# Fitting a nanobody to a strand edge on a DUF192 protein

An exposed beta-strand edge poses a mixed chemical problem: its backbone offers hydrogen bonds, while the side chains around it may be oily or charged. The site on this target, a DUF192 domain-containing protein from Candidatus Giovannonibacteria, combined such an edge with aromatic residues and a charged helix.

Target sequence: MEAPLRTDEEIKSIHVNGKKISVRIADTAEERERGLTGITKIEGYDGMLFIFGNDDDVSFWNKETPLDLDLVWIKDKRVLGVDFLPSEPRNGLKIVPSPGAVDMVLELPRGRADELSIMSGALVSLPLELELK

Starting nanobody: QVQLQESGGGLVQPGGSLRLSCAASGSKKSVTIMGWYRQAPGKQREQVATIIDDDDTYYADSVKGRFTISRDNAKNTVYLQMNSLKPEDTAVYYCNALHQITSRFFGSSWGQGTQVTVSS

Predicted starting complex, target first:
């Protein structure tokens, strides 16, 4: 079972406060494990949306992460906040906890959340096929 | 679900010592990372000390050389030995336990916190 990144993974559109954002989806356990592994540059899409089966407090770490990333924390289709996940090679090991329970996380290249005016309270809209309810 | 219970907080004079304990119970999931965070009034929560796989420790610069994190896996308990306490260490201290979901992120459990007050 190879990584389903380039050949089988579709790019979907979501909206954050009306701004269209193209994402790859990590929705299964395997997809979440794979994430952006091996990706040194995000091209052809804006970022990756992790979808969890339930909402929990989570933490991300930057181990083996060569990219500087924005972490957009999402619960109930609203952005709770945006944090920075620095690359491990330049910054050493970092652990970034969520601000509370989340059901999705959007990873973007560093600075992209600010460019798209993504901030706490922003409304997240998913295409119908991704609606969980 | 991992349940975390902190103990050992209290009032102490500057220069004194306290030892915080955090007992983990409930979940059969492997907890790979444990640590302590603190939050003072009007400030954001900050990392204090983290222990990974019983042998890697990380400390905030403000506590290096004064605080020591340790873990007793037989008791599922993490400790924070706090020496040479300063008024600036006054905060609610929270225990945190991470269980791995993927190689990149963890499920996170938090204690309710224990107050440490260092007053002159």

All structures and outcomes here were computed rather than measured, with each effect obtained by comparing predicted interfaces. Numbering is sequential along each chain and follows no antibody scheme.

At the start, nanobody CDR3 residues Arg104, Phe106 and Ser108 paired backbone to backbone with target Trp61, Ser59 and Asp57, respectively. Each variant was made from the incumbent, the best nanobody up to that point.

## CDR3 along the strand edge

Phe105Tyr was predicted to outperform the starting design. The phenylalanine had rested against target Arg32, Phe50, Phe52 and Phe60. Tyrosine kept those contacts and added a hydrogen bond to Arg32, so its hydroxyl probably suited the polar rim of this aromatic patch. This variant became the incumbent.

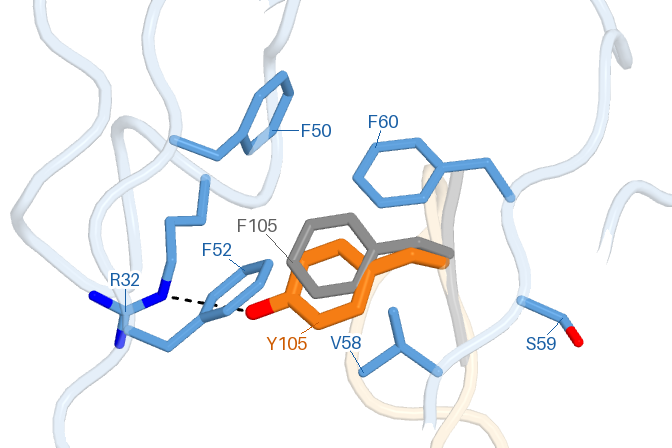
Phe105Tyr near target Arg32, Phe50, Phe52 and Phe60, with the old side chain gray, the new one orange and target residues blue. Dashes in these pictures mark polar contacts in a single prediction; the text follows the consensus of the predictions, so the two can differ.

Phe106Met with Ser108Tyr made for a far worse predicted binder. Methionine kept the contacts with target Ser59 and Trp61 and reached Ile95. Tyrosine gained a hydrogen bond to target Ser59 but lost serine's backbone pairing with Asp57, and nanobody Tyr37 left target Pro97. The paired strand may have frayed, although neither replacement could be blamed alone.

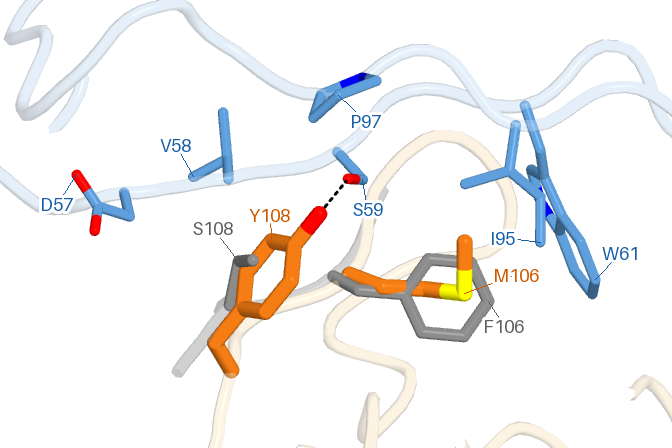
Phe106Met and Ser108Tyr beside target Asp57, Val58, Ser59, Trp61 and Ile95.

Thr102Ser with Ser108Arg seemed to hurt badly in the prediction. Ser102 bonded to the backbone of target Arg32 but lacked threonine's packing against that residue. Arg108 stayed paired with target Asp57 while losing Val58, and the nanobody framework lost contacts with target Pro97 and Ser98. Placing a positive charge beside an aspartate produced no salt bridge.

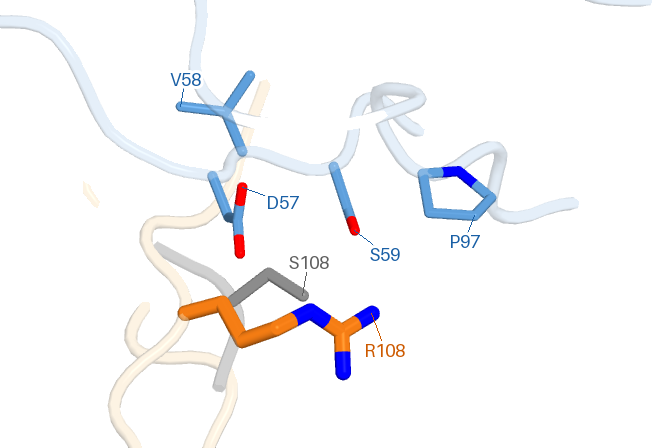
Ser108Arg with target Asp57, Val58, Ser59 and Pro97.

## The CDR3 tip and the neighboring loops

Tyr58Phe with Arg104Pro fell far below the incumbent in predicted binding. Phe58 only grazed target Leu93, where tyrosine had packed. In the incumbent, Arg104 lay along target Glu33 to Gly35 and hydrogen-bonded to Thr37, Thr65 and the Lys63 backbone. Proline lost those bonds but kept the pairing with target Trp61, while nanobody Ser103 lost its bonds to target Glu33. Proline's constrained backbone may have reshaped the loop tip.

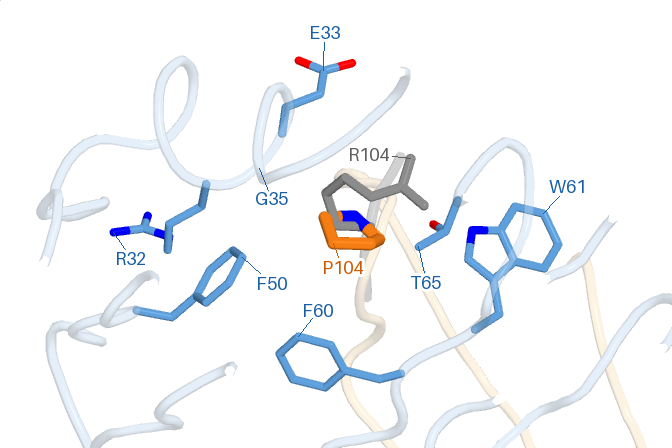
Arg104Pro among target Glu33, Gly35, Phe50, Phe60, Trp61 and Thr65.

Ile33Asn, in CDR1, made for a far worse binder in the model. Isoleucine had covered target Trp61 and Ile95, whereas asparagine scarcely reached Ile95. New CDR3 contacts with target Ser59 did not compensate. A polar amide was probably a poor cover for this hydrophobic surface.

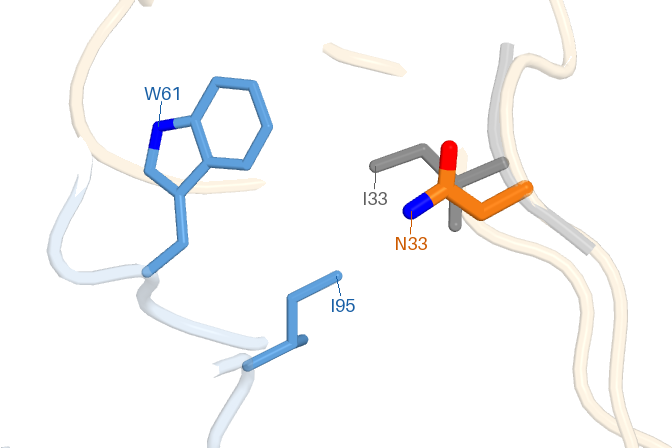
Ile33Asn facing target Trp61 and Ile95.

## Around target Ser59 and Trp61

Leu98Ile with Phe106Asn appeared to damage predicted binding severely. Leu98 had touched target Ser59 and Ile95, and Phe106 had leaned on target Trp61. The variant could not be placed reliably on the target, so loss of hydrophobic packing remained only a plausible explanation.

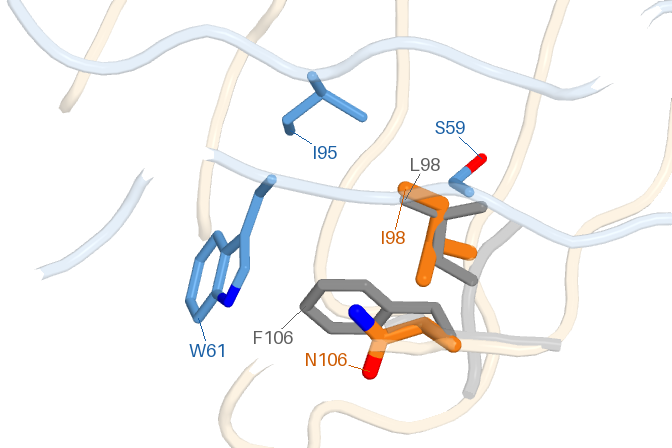
Leu98Ile and Phe106Asn with target Ser59, Trp61 and Ile95.

Arg104Thr with Phe106Tyr was computed to underperform the incumbent by a wide margin. These replacements shortened a side chain that had reached target Thr37 and Thr65 and added a hydroxyl to the ring beside target Trp61. Again the binding geometry was too uncertain for contacts to explain the result.

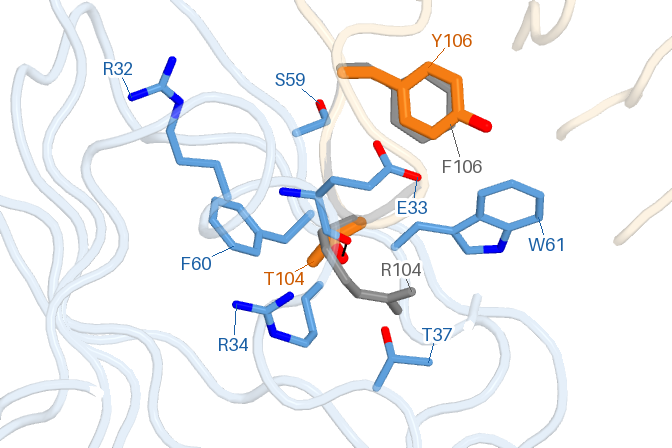
Arg104Thr and Phe106Tyr near target Glu33, Thr37, Ser59 and Trp61.

Phe106Leu with Ser108Arg gave a much weaker predicted binder. Leucine remained paired with target Ser59 and touched Trp61 and Ile95. Arginine, however, lost serine's hold on target Asp57 and Val58 and merely brushed Ser59. Nanobody Tyr37, Arg45 and Tyr58 also lost contacts, despite gains near the loop tip. Bulk at position 108 was a recurring suspect, though always accompanied by another replacement.

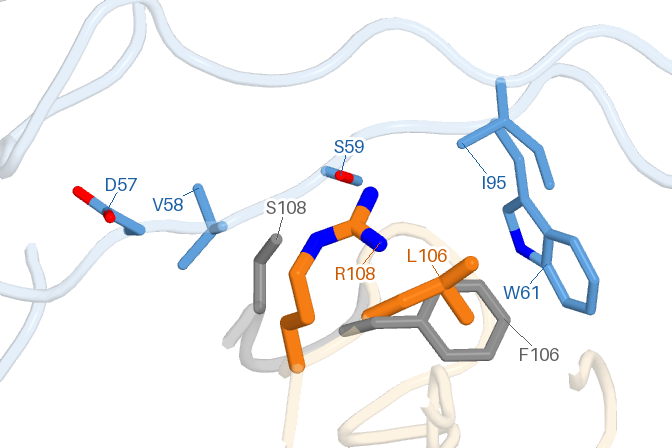
Phe106Leu and Ser108Arg along target Asp57, Val58, Ser59, Trp61 and Ile95.

## The ends of the paired strand, and CDR2

Arg104Glu with Ser108Ala seemed to do little to predicted binding, and the incumbent stayed. Glutamate kept the pairing with target Trp61 and, in place of arginine's wider network, bonded to target Thr37 and the Leu36 backbone. It also sat near the like charge of target Glu107, so gains and costs may have cancelled. Alanine reproduced serine's contacts.

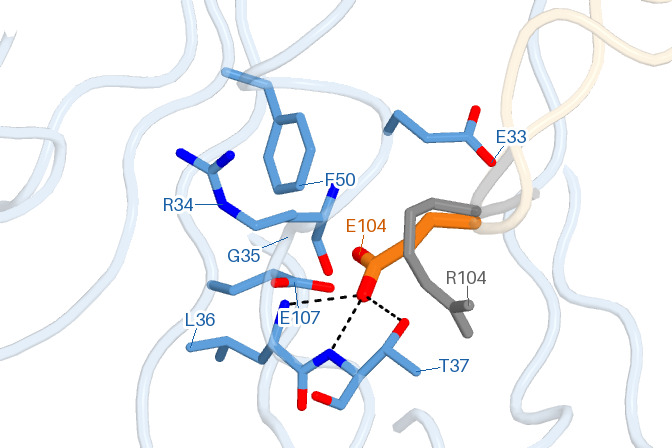
Arg104Glu beside target Gly35, Leu36, Thr37 and Glu107.

Tyr58Met with Ser108Ala outperformed the incumbent in the prediction, and both replacements were carried forward. Position 58 moved its contact from target Leu93 to Ile95, which nanobody Leu98 stopped touching. Alanine kept the backbone bond to target Asp57 and the packing against Asp57 and Val58, none of which needed a hydroxyl. Flexible, nonpolar methionine may have suited Ile95, but it was never tested alone.

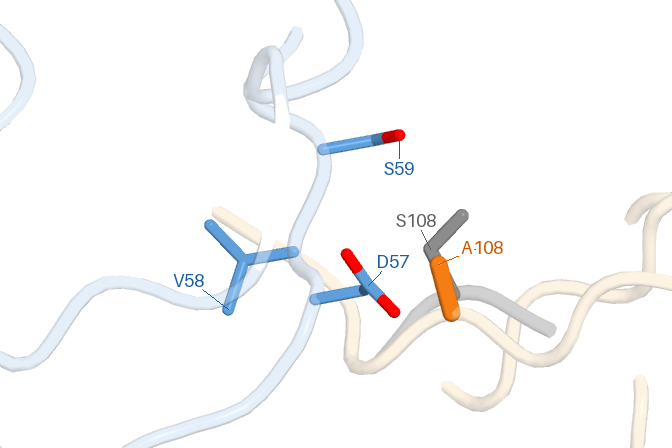
Ser108Ala against target Asp57, Val58 and Ser59.

## Beside the target helix

Thr102Ser with Phe106Leu made for a worse predicted binder than the new incumbent. Serine kept the bond to the target Arg32 backbone but lost the packing on that residue, and nanobody Ser103 lost a bond to target Glu33. Leucine still paired with target Ser59 and touched Trp61, though perhaps less effectively than a flat aromatic ring.

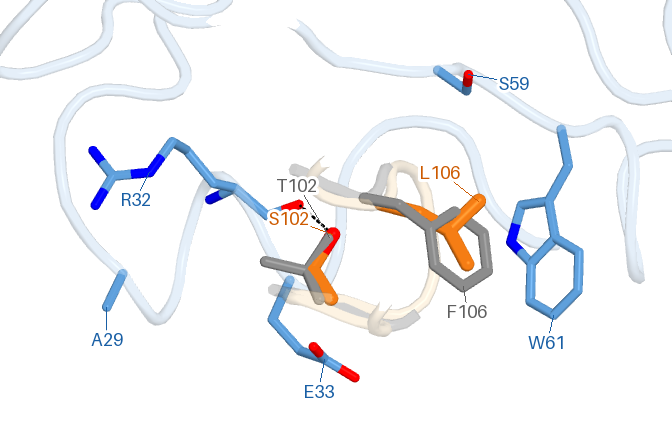
Thr102Ser and Phe106Leu with target Arg32, Glu33, Ser59 and Trp61.

Ser103Asp appeared to leave predicted binding about where it was and was not kept. Aspartate gave up serine's side-chain bonds to target Glu33 and brought a like charge close to it. Its backbone still bonded to target Glu33 and Trp61, which may explain why an unpromising charge was tolerated.

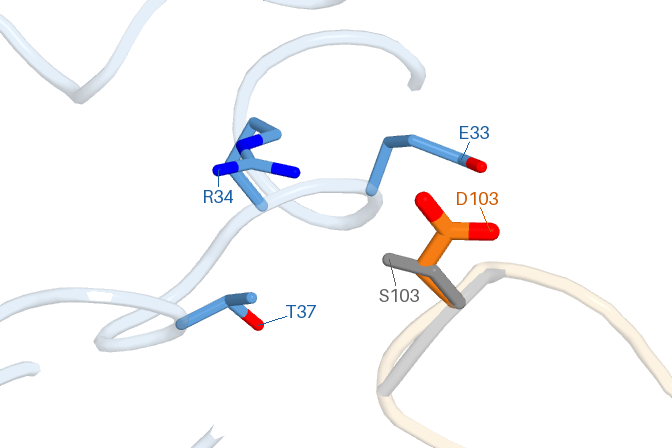
Ser103Asp next to target Glu33, Arg34 and Thr37.

Thr102Ser alone roughly matched the incumbent in the model, so threonine stayed. Packing against target Arg32 disappeared, but the bond to its backbone and the contact with Glu33 survived. Threonine's methyl group thus looked dispensable. That pointed to Phe106Leu, and less directly Ser108Arg, as the costly partners in the earlier variants containing Thr102Ser.

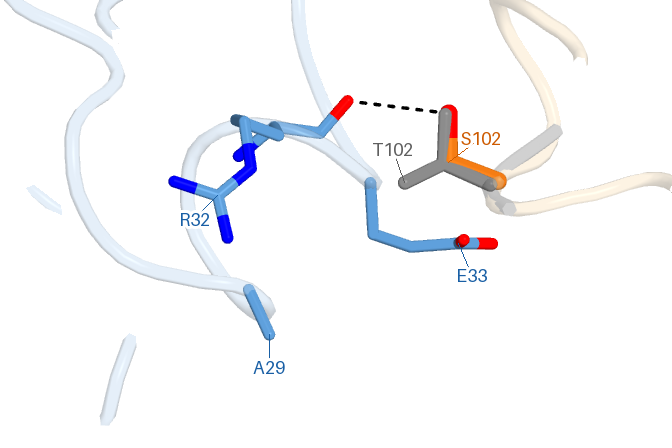
Thr102Ser near target Ala29, Arg32 and Glu33.

## The middle of the paired strand

Gly107Ala made for an essentially unchanged predicted binder and was not adopted. Glycine had only skimmed target Asp57 and Val58. Alanine did likewise and also brushed Asp56, while nanobody Tyr105 lost a contact with target Val58. There was apparently room for a methyl group but little for it to grip.

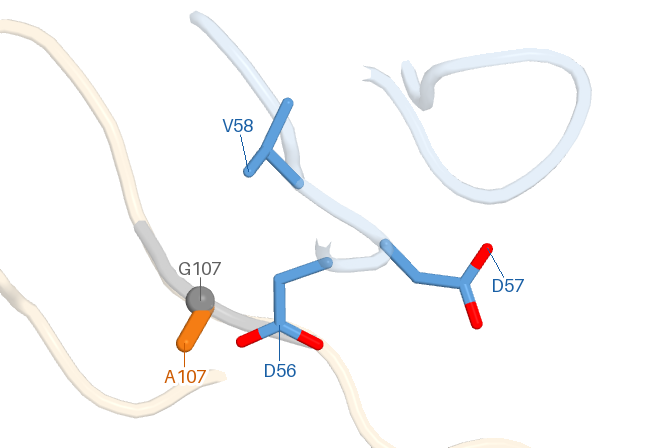
Gly107Ala alongside target Asp56, Asp57 and Val58.

Tyr105Asp seemed to hurt predicted binding greatly. In this incumbent, tyrosine hydrogen-bonded to target Arg32 and lay against Arg32, Phe52, Val58 and Phe60. Aspartate retained only Phe60 and formed no salt bridge with the arginine. It probably left the patch underfilled while putting a charge among nonpolar groups.

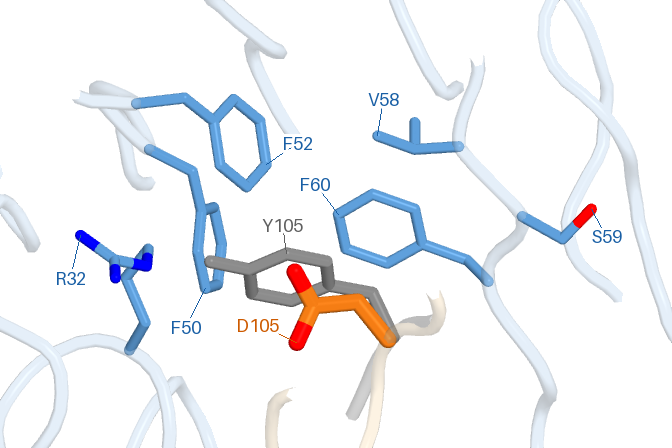
Tyr105Asp among target Arg32, Phe50, Phe52, Val58 and Phe60.

Phe106Asn on its own was predicted to fall far short of the incumbent. The backbone pairing with target Ser59 survived, but the packing against Trp61 vanished. This suggested that the position needed side-chain contact with the tryptophan as well as strand pairing.

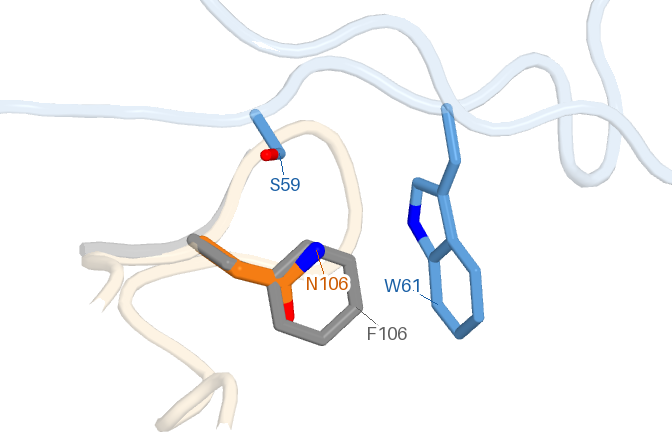
Phe106Asn with target Ser59 and Trp61.

Phe106Tyr on its own made for a worse predicted binder, though less drastically. Tyrosine kept both the pairing with target Ser59 and the packing against Trp61, so the contacts did not explain the loss. One possibility was the cost of partly burying a hydroxyl without a partner.

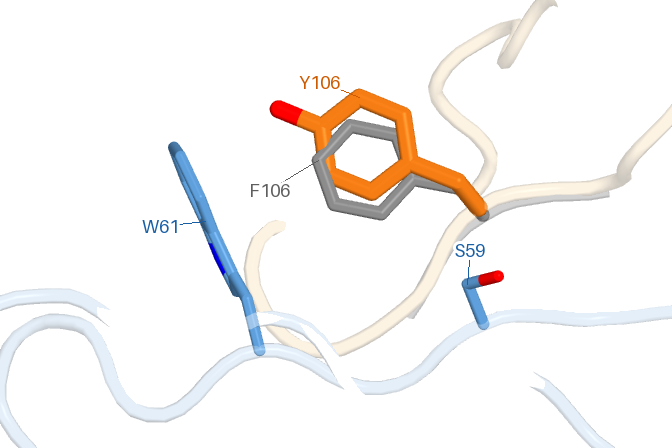
Phe106Tyr with target Ser59 and Trp61.

## The whole interface

The best design carried Tyr58Met, Phe105Tyr and Ser108Ala. Its predicted binding was far better than that of the starting nanobody, and its interface was modelled with confidence.

Final nanobody: QVQLQESGGGLVQPGGSLRLSCAASGSKKSVTIMGWYRQAPGKQREQVATIIDDDDTMYADSVKGRFTISRDNAKNTVYLQMNSLKPEDTAVYYCNALHQITSRYFGASWGQGTQVTVSS

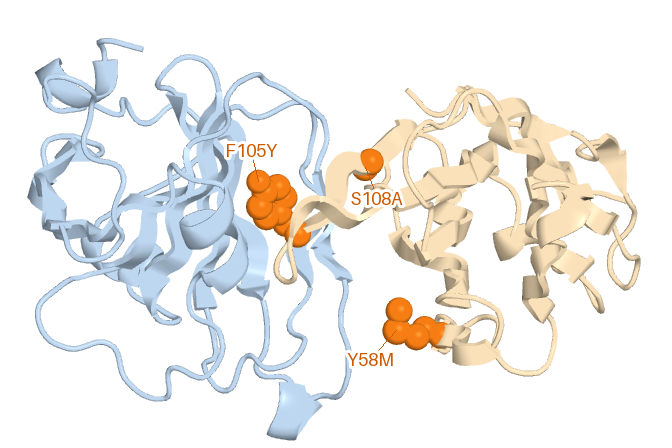
The final complex, with the target pale blue, the nanobody pale orange and side chains that differ from the start as orange spheres.

The predictions favored a binder whose positions 104, 106 and 108 paired with the backbone of target Trp61, Ser59 and Asp57, with hydrophobic cover on both faces of that strand. On one face, tyrosine at 105 supplied a ring for the aromatic patch and a hydrogen bond to target Arg32. On the other, phenylalanine at 106 and isoleucine at 33 covered target Trp61. Nonpolar methionine at 58 and small alanine at 108 were favored as a pair.

The helix side was more permissive. Serine at 102, aspartate at 103 and glutamate at 104 (tested with Ser108Ala) each changed little, as did alanine at 107 along the strand. The predictions argued against short polar or charged side chains at 33, 105 and 106, and even against tyrosine and probably leucine at 106. Bulky residues at 108 and proline at 104 also looked worth avoiding, although that evidence came only from paired replacements.